# Nanobody designs against a bacterial anti-sigma factor antagonist

Target, a bacterial anti-sigma factor antagonist: MDSNKFTEQELTGHISLITLGNMLDNYNAEQLVQAILRAQERDFKYIIIDCERLEFLSSAGVGAILGTIETSRESGGDIILCNLSGTIAHVLQVLDLHDFLTTAATRQEALAICGAKQGSPS

Starting nanobody (both chains numbered sequentially, without an antibody scheme): DVQLQASGGGSVQAGGSLRLSCVASQNIFSNSLVGWYRQVPGSQRERVALIVRGFTHLAGSVEGRFTISRDNAKNSIYLQMNNLKPEDSAVYYCRAYRGRSYWGQGTQVTVSS

Folding the sequences together gives this model.
């Protein structure tokens, strides 16, 4: 399998799961935007982005998330990042995005956040 | 209710510069996701630039030529557009998101070859 390919899954409870490959860069950031838009068009209010394999995050990749998150939050959901490496988490902290974005240590914690937030948009 | 007013558009020769301004009726930009978008008739609006907290991002087609900035004391955001190309001709809209989206009315930019 292409190690940079990401996948999309539909989970129960109005949750879409996107699992990233090893890079989110200028070439595939638009693919991420399209995956998020498809989920939003299907009324998936919560989108989990699993970063377990993610080793490199460009400004275009951050822009893809920030450029789509408002639609999810306006509909009462969110975009949630999980399994961030220490390096990626530090990049978000330096950008002052660590408390603007919703993050979780694991996928299971991200799922728990989705359950806790349903009926309480943020 | 919050009103956004975009201005600073106009006609310019290729290679020229323009500075767009967007003024809010209330303090909304300091804690918002803000951006500039553009639209050519018959096409979807495309995001050109965004700013939130300590992060800014420019679309690849304008990176290195455009700069987004924010002046919270003046309730304003700006788009500095340098080295303009005919492809940059569009109506430019500012947007602020804080709980909901607020849009400016747009300002026309026309770049002649």
């Amino acid at each position: 399998m292409d190690s940079n390919k990401f996948t999309e899954q539909e989970l129960t409870g109005h949750i879409s799961l996107i699992t990233l490959g090893n890079m989110l860069d200028n070439y595939n950031a638009e693919q991420l935007v399209q995956a998020i838009l498809r989920a939003q068009e299907r009324d998936f209010k919560y989108i989990i982005i699993d970063c377990e394999r993610l080793e490199f995050l460009s400004s275009a990749g951050v822009g893809a998330i920030l450029g789509t998150i408002e639609t999810s939050r306006e509909s009462g959901g969110d975009i949630i990042l999980c399994n961030l490496s220490g390096t990626i988490a530090h990049v978000l902290q330096v950008l002052d995005l660590h408390d603007f974005l919703t993050t979780a240590a694991t996928r299971q914690e991200a799922l728990a956040i989705c359950g806790a937030k349903q009926g309480s948009p943020s | 209710d919050v009103q956004l007013q975009a201005s600073g558009g106009g006609s310019v020769q290729a290679g020229g510069s323009l500075r767009l301004s967007c003024v809010a009726s209330q303090n909304i930009f300091s804690n918002s996701l803000v951006g500039w978008y553009r639209q050519v008739p018959g096409s979807q609006r495309e995001r050109v630039a965004l700013i939130v907290r300590g992060f800014t991002h420019l679309a690849g087609s304008v990176e290195g030529r455009f700069t987004i900035s924010r002046d919270n004391a003046k309730n304003s955001i700006y788009l500095q557009m340098n080295n303009l190309k005919p492809e940059d001709s569009a109506v430019y809209y500012c947007r602020a998101y804080r709980g909901r989206s607020y849009w400016g009315q747009g300002t026309q930019v026309t770049v002649s070859s």

All structures and binding effects below are model predictions, and experiments might show otherwise.

## 1. Arg53→Ile and Arg100→Trp

The pair Arg53→Ile and Arg100→Trp was disfavored by the calculation, and no reliable pose emerged. In CDR2, Arg53 had formed a salt bridge with target Asp99 and packed against target Asp96 and Phe100, while Arg100 in CDR3 only grazed target Glu74. Removing a charge beside two aspartates was a plausible cause, although the edits were not separated.

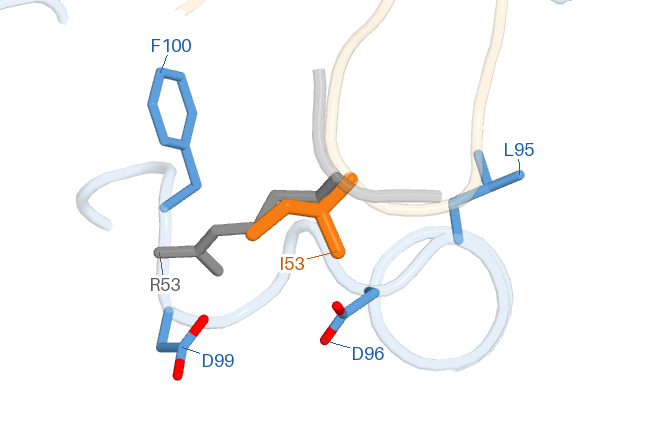
Arg53→Ile overlaid on the earlier pose near target Asp96, Asp99 and Phe100, with the old side chain gray, the new one orange and target residues blue. Throughout, dashed lines are the polar contacts of just the one model drawn; the text follows the consensus of the predictions, so the two can differ.

## 2. Val52→Ala and His57→Glu

Combining Val52→Ala with His57→Glu in CDR2 gave a predicted loss, with the binder's placement left uncertain. Val52 had rested on target Leu66, Leu97 and Phe100, and His57 on target Ala60 and Gly63. Alanine would fill less of the hydrophobic patch, but either edit could have been responsible.

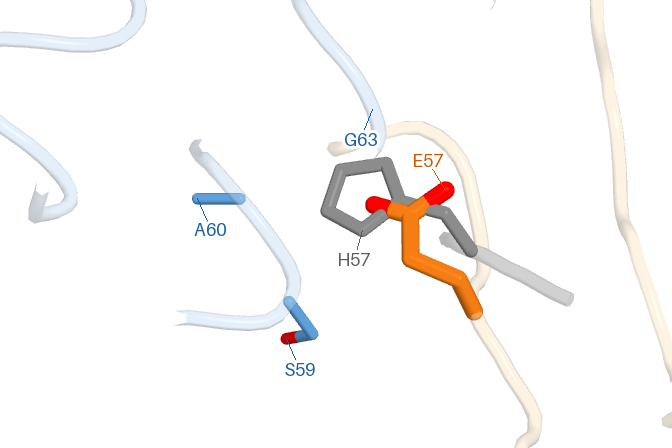
His57→Glu beside target Ser59, Ala60 and Gly63.

## 3. Arg53→His and Arg100→His

With Arg53→His and Arg100→His, the design was inferior by the score and could not be docked with confidence. Histidine is shorter than arginine and mostly uncharged at neutral pH, so it was probably a poor partner for target Asp99. Arg100 had little contact to lose.

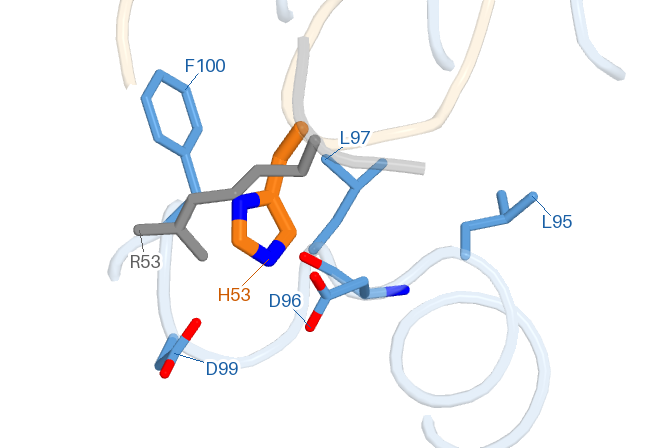
Arg53→His overlaid on the earlier pose near target Asp96, Asp99 and Phe100.

## 4. Val52→Ala and His57→Phe

Val52→Ala together with His57→Phe was a predicted loss, again without a dependable pose. Two different residues at position 57 had now fared poorly alongside Ala52. This cast suspicion on the shared edit, which trimmed a side chain lying against target Leu66, Leu97 and Phe100.

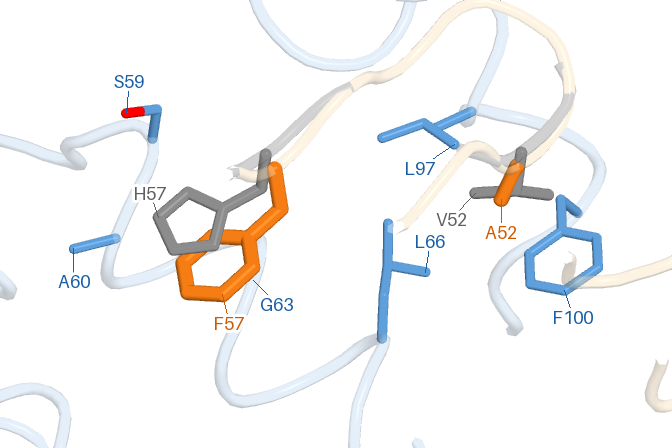
His57→Phe and Val52→Ala overlaid on the earlier pose near target Ala60, Gly63, Leu66, Leu97 and Phe100.

## 5. Gly54→Arg

The single edit Gly54→Arg produced a large predicted gain and became the working design. In CDR2, Gly54 had offered only a backbone-to-backbone hydrogen bond with target Leu95. Arginine kept that bond, added another to the backbone of target Val94, and packed against target Leu95 and Asp96. Its long, positively charged side chain appeared well suited to the point where a target helix ends and an acidic loop begins.

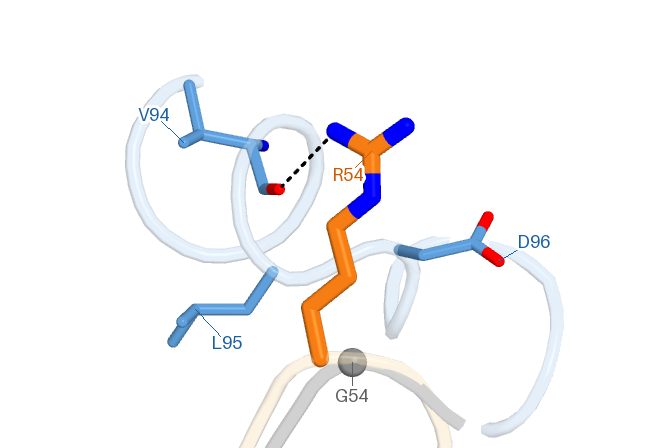
Gly54→Arg beside target Val94, Leu95 and Asp96.

## 6. Phe55→Ser

Phe55→Ser was strongly disfavored by the calculation, which no longer settled on a pose. The CDR2 phenyl ring had lain against target Ser59, Val62, Gly63, Leu66, Leu95 and Leu97. A small polar serine could hardly cover this largely nonpolar surface, suggesting that the ring served as an anchor.

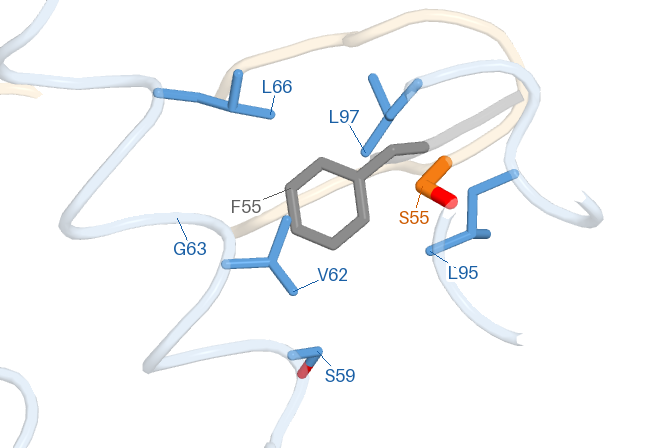
Phe55→Ser overlaid on the earlier pose near target Val62, Gly63, Leu66, Leu95 and Leu97.

## 7. Arg53→Tyr and Ser101→Asn

The design carrying Arg53→Tyr and Ser101→Asn was far inferior by the score, and its binding mode was unresolved. In the working design, Arg53 formed salt bridges with both target Asp96 and Asp99 and hydrogen-bonded to the Asp96 backbone. Neutral tyrosine could not reproduce the charge pairing. Ser101 in CDR3 had hydrogen-bonded to target Glu74, so its replacement may also have contributed.

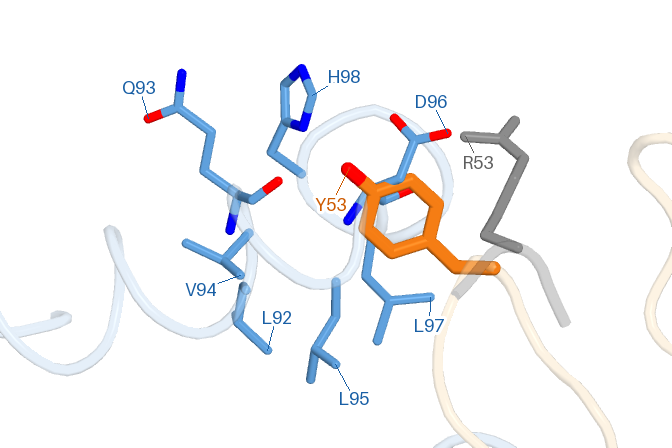
Arg53→Tyr overlaid on the earlier pose near target Leu95, Asp96 and Leu97.

## 8. Phe55→Ser and Ser101→Arg

Pairing Phe55→Ser with Ser101→Arg brought a large predicted loss and no trustworthy complex. Arginine could in principle pair with target Glu74, but it did not make up for the missing ring. Since Ser55 alone had been heavily penalized, little could be learned about Arg101.

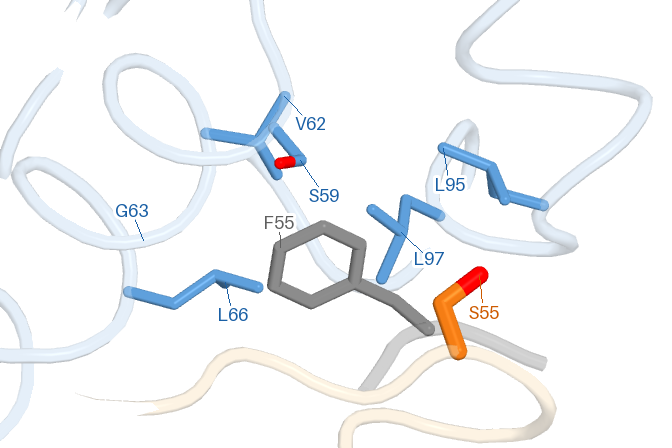
Phe55→Ser overlaid on the earlier pose near target Ser59, Val62, Leu66 and Leu95.

## 9. Leu33→Trp and Phe55→Val

Leu33→Trp with Phe55→Val was strongly disfavored, and the model could not place the binder reliably. Valine preserved the hydrophobic character of position 55 but lacked the ring's reach. In CDR1, tryptophan may have crowded the space that Leu33 occupied against target Leu66 and Phe100. Either could explain the result.

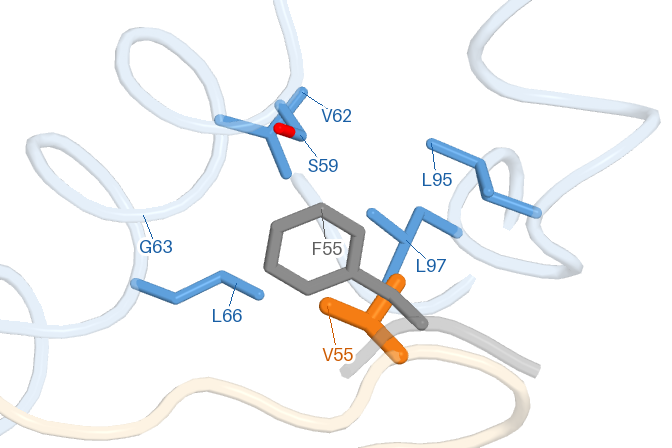
Phe55→Val beside target Val62, Gly63, Leu66, Leu95 and Leu97.

## 10. Leu33→Thr and Tyr97→Gly

Leu33→Thr and Tyr97→Gly together yielded a predicted gain, and both entered the working design. Thr33 packed on target Glu70 and Phe100, leaving target Leu66. In CDR3, Gly97 gave up the tyrosine's packing on target Glu70, Arg73 and Glu74, keeping only a faint contact with Glu70.

Binder Arg95 lost its salt bridge to target Glu70, but the backbone of binder Gly99 gained a hydrogen bond to that glutamate, and Arg53 gained packing on target Phe100. The smaller residues may have let CDR3 settle differently against the helix.

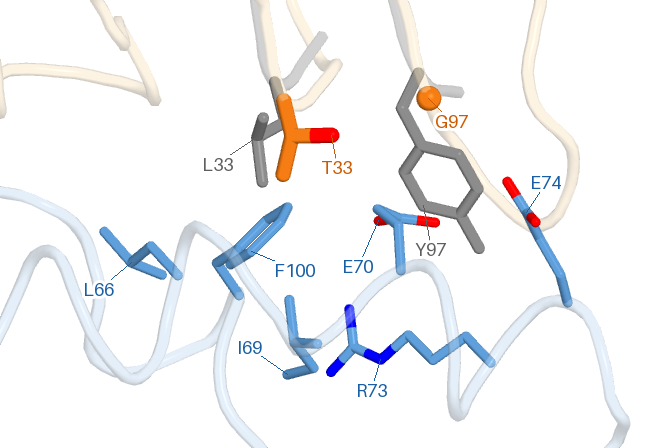
Leu33→Thr and Tyr97→Gly near target Leu66, Glu70, Arg73, Glu74 and Phe100.

## 11. Val34→Asn and Arg100→Lys

The calculation favored Val34→Asn combined with Arg100→Lys, and the pair was carried forward. Position 34 in CDR1 made no lasting target contact before or after, and lysine, like arginine, only brushed target Glu70 and Glu74. Framework Arg47 lost a hydrogen bond to the backbone of target Gly63. The contacts did not explain the improvement.

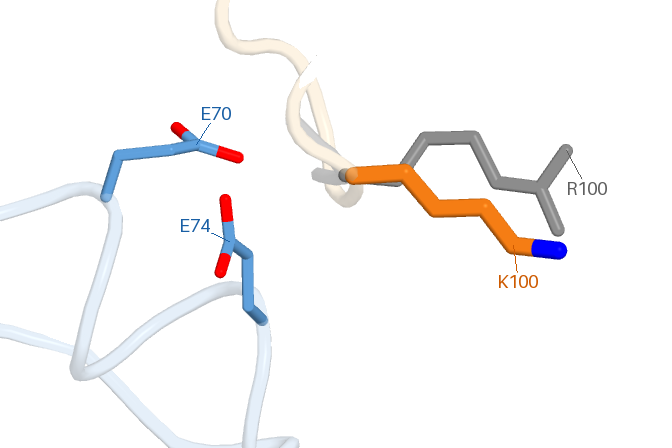
Arg100→Lys beside target Glu70 and Glu74.

## 12. His57→Glu and Ser101→Ala

With His57→Glu and Ser101→Ala, the design was superior by the score and became the working design. His57 had hydrogen-bonded to target Ser59 and packed on target Ala60, whereas glutamate scarcely reached them. Ala101 likewise gave up the serine's hydrogen bonds to target Glu74.

Packing on target Phe100 passed from binder Thr33 to binder Arg98, which also approached the like-charged target Arg73. These shifts offered no clear reason for the gain, but Glu57 was evidently tolerated here, unlike in design 2, where it accompanied Ala52.

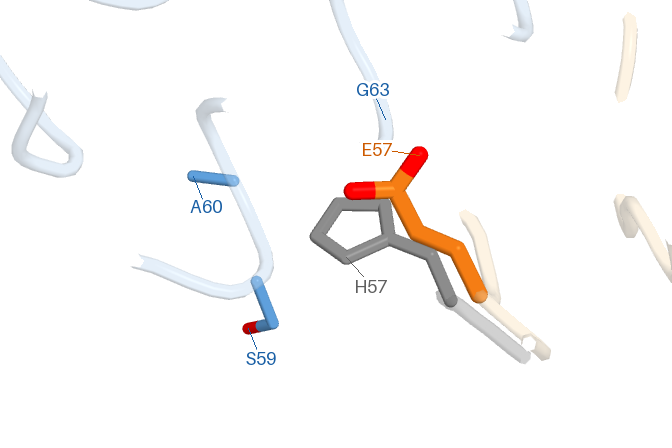
His57→Glu near target Ser59, Ala60 and Gly63.

## 13. Thr33→Leu

Reverting Thr33→Leu on its own was a predicted loss. Leucine packed on target Leu66, Glu70 and Phe100 but could not make the hydrogen bond that threonine now formed with Glu70. Binder Arg95 regained its salt bridge to that glutamate, while Arg53 lost packing on target Phe100. A small hydroxyl-bearing residue seemed to suit this polar edge better than added hydrophobic bulk.

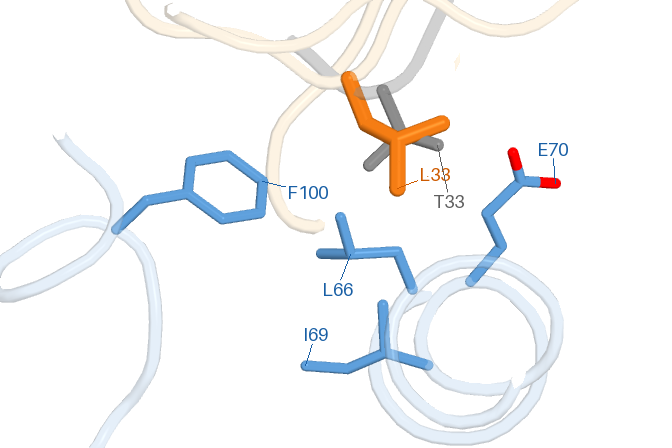
Thr33→Leu beside target Leu66, Glu70 and Phe100.

## 14. Ser32→Arg and Arg98→Pro

Ser32→Arg plus Arg98→Pro was far inferior by the score. CDR1 position 32 stayed at the fringe of target Phe100. In CDR3, Pro98 packed on target Glu70 but lost the arginine's packing on target Phe100, which Thr33 picked up. The backbone hydrogen bonds from binder residues 98 and 99 to target Glu70 both disappeared. Proline has no backbone NH and restricts loop shape, making it the likelier cause.

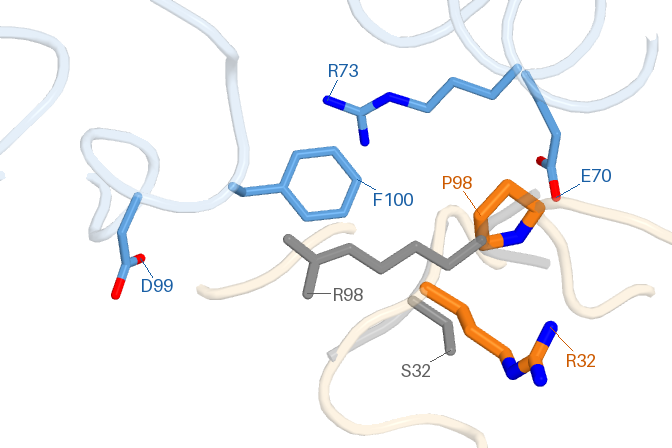
Arg98→Pro and Ser32→Arg near target Glu70, Arg73 and Phe100.

## 15. Gly99→Val

The calculation disfavored Gly99→Val. The glycine's backbone hydrogen bond to target Glu70 was replaced by marginal contact with target Arg73 and Glu74, and a renewed salt bridge from binder Arg95 to Glu70 did not compensate. Branched valine may have hindered the loop's conformation while adding little packing.

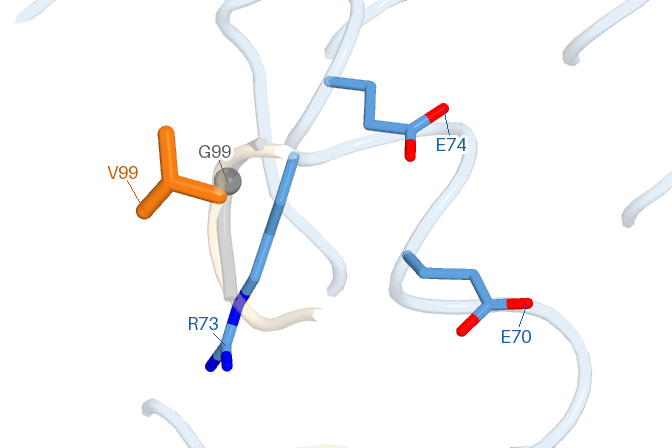
Gly99→Val beside target Glu70, Arg73 and Glu74.

## 16. Arg98→Lys and Gly99→Tyr

Arg98→Lys with Gly99→Tyr left the predicted binding about level, and the working design was retained. Both backbone hydrogen bonds to target Glu70 were lost. However, both new side chains packed on target Arg73, Lys98 kept contact with target Phe100, and binder Arg95 again paired with Glu70. The added packing may have offset the missing bonds.

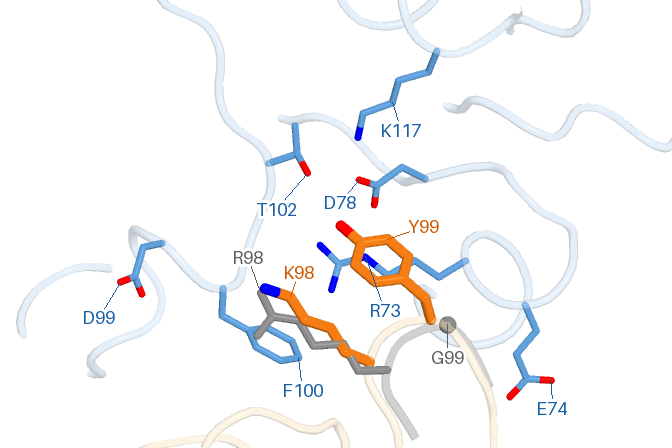
Arg98→Lys and Gly99→Tyr near target Arg73, Glu74 and Phe100.

## 17. Val52→Ala and Arg98→Leu

A design with Val52→Ala and Arg98→Leu showed a predicted loss. Ala52 still reached target Leu66 but no longer Phe100. Leu98 also lost contact with target Phe100, and neither it nor Gly99 kept a backbone hydrogen bond to target Glu70. Removing the positive charge near target Arg73 apparently did not outweigh these losses.

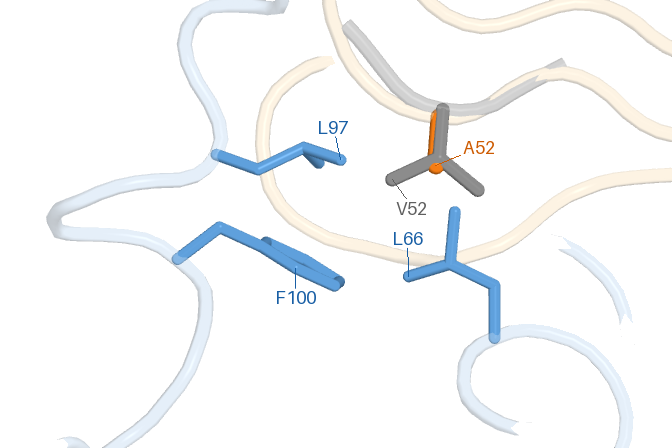
Val52→Ala beside target Leu66, Leu97 and Phe100.

## 18. Leu50→Asn and Arg54→Asn

Leu50→Asn and Arg54→Asn, both in CDR2, were strongly disfavored as a pair. Polar Asn50 lost the leucine's packing on target Leu66. Asn54 kept its contacts with target Leu95 and Asp96 but not the hydrogen bond to the target Val94 backbone. Farther away, binder Arg47 lost a hydrogen bond to the target Gly67 backbone and binder Arg95 a salt bridge to target Glu74, suggesting a broader shift in the fit.

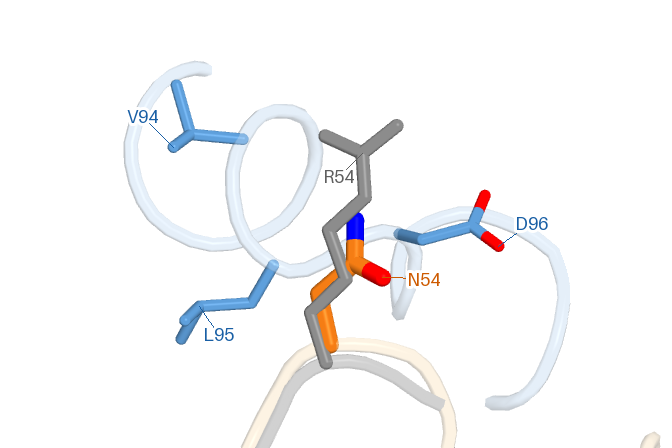
Arg54→Asn beside target Val94, Leu95 and Asp96.

## 19. Asn31→Ser and Arg53→Leu

Asn31→Ser with Arg53→Leu resulted in a large predicted loss. CDR1 position 31 remained peripheral to target Phe100. Leu53 preserved the packing on target Asp96, Leu97 and Phe100 but lost both salt bridges and the hydrogen bond to the Asp96 backbone. Binder Arg47 also lost its bond to target Gly67. Because the packing survived, the result pointed to arginine's charged tip as the important feature.

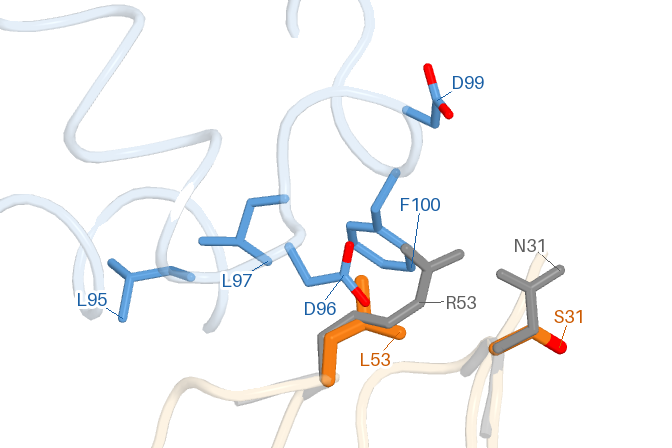
Arg53→Leu and Asn31→Ser near target Asp96, Leu97, Asp99 and Phe100.

## What the predictions favor

Design 12 was the best overall, with a confidently modelled interface and a large predicted gain over the start. It carried Leu33→Thr, Val34→Asn, Gly54→Arg, His57→Glu, Tyr97→Gly, Arg100→Lys and Ser101→Ala.

Final nanobody: DVQLQASGGGSVQAGGSLRLSCVASQNIFSNSTNGWYRQVPGSQRERVALIVRRFTELAGSVEGRFTISRDNAKNSIYLQMNNLKPEDSAVYYCRAGRGKAYWGQGTQVTVSS

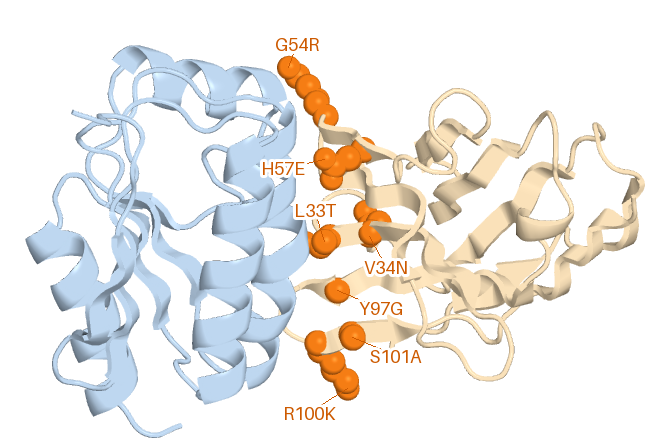
The final complex, with the target pale blue, the binder pale orange and side chains that differ from the start as orange spheres.

The predictions favored an interface carried mainly by CDR2. The nonpolar surface around target Val62, Leu66 and Phe100 called for a large aromatic ring at binder position 55, supported by hydrophobic Leu50 and Val52. The neighboring acidic loop favored two binder arginines, with Arg53 pairing with target Asp96 and Asp99, and Arg54 bonding to the backbone of target Val94 and Leu95.

Target Glu70 was best met by hydrogen bonds from a small polar side chain, Thr33, and from the CDR3 backbone at Arg98 and Gly99, although Lys98 with Tyr99 did about as well. The calculations argued against shrinking binder residues 52 or 55, removing the charge at 53 or 54, or placing leucine at 33, proline at 98 or valine at 99. Of these warnings, only those for Ser55, Leu33 and Val99 rested on edits tested alone.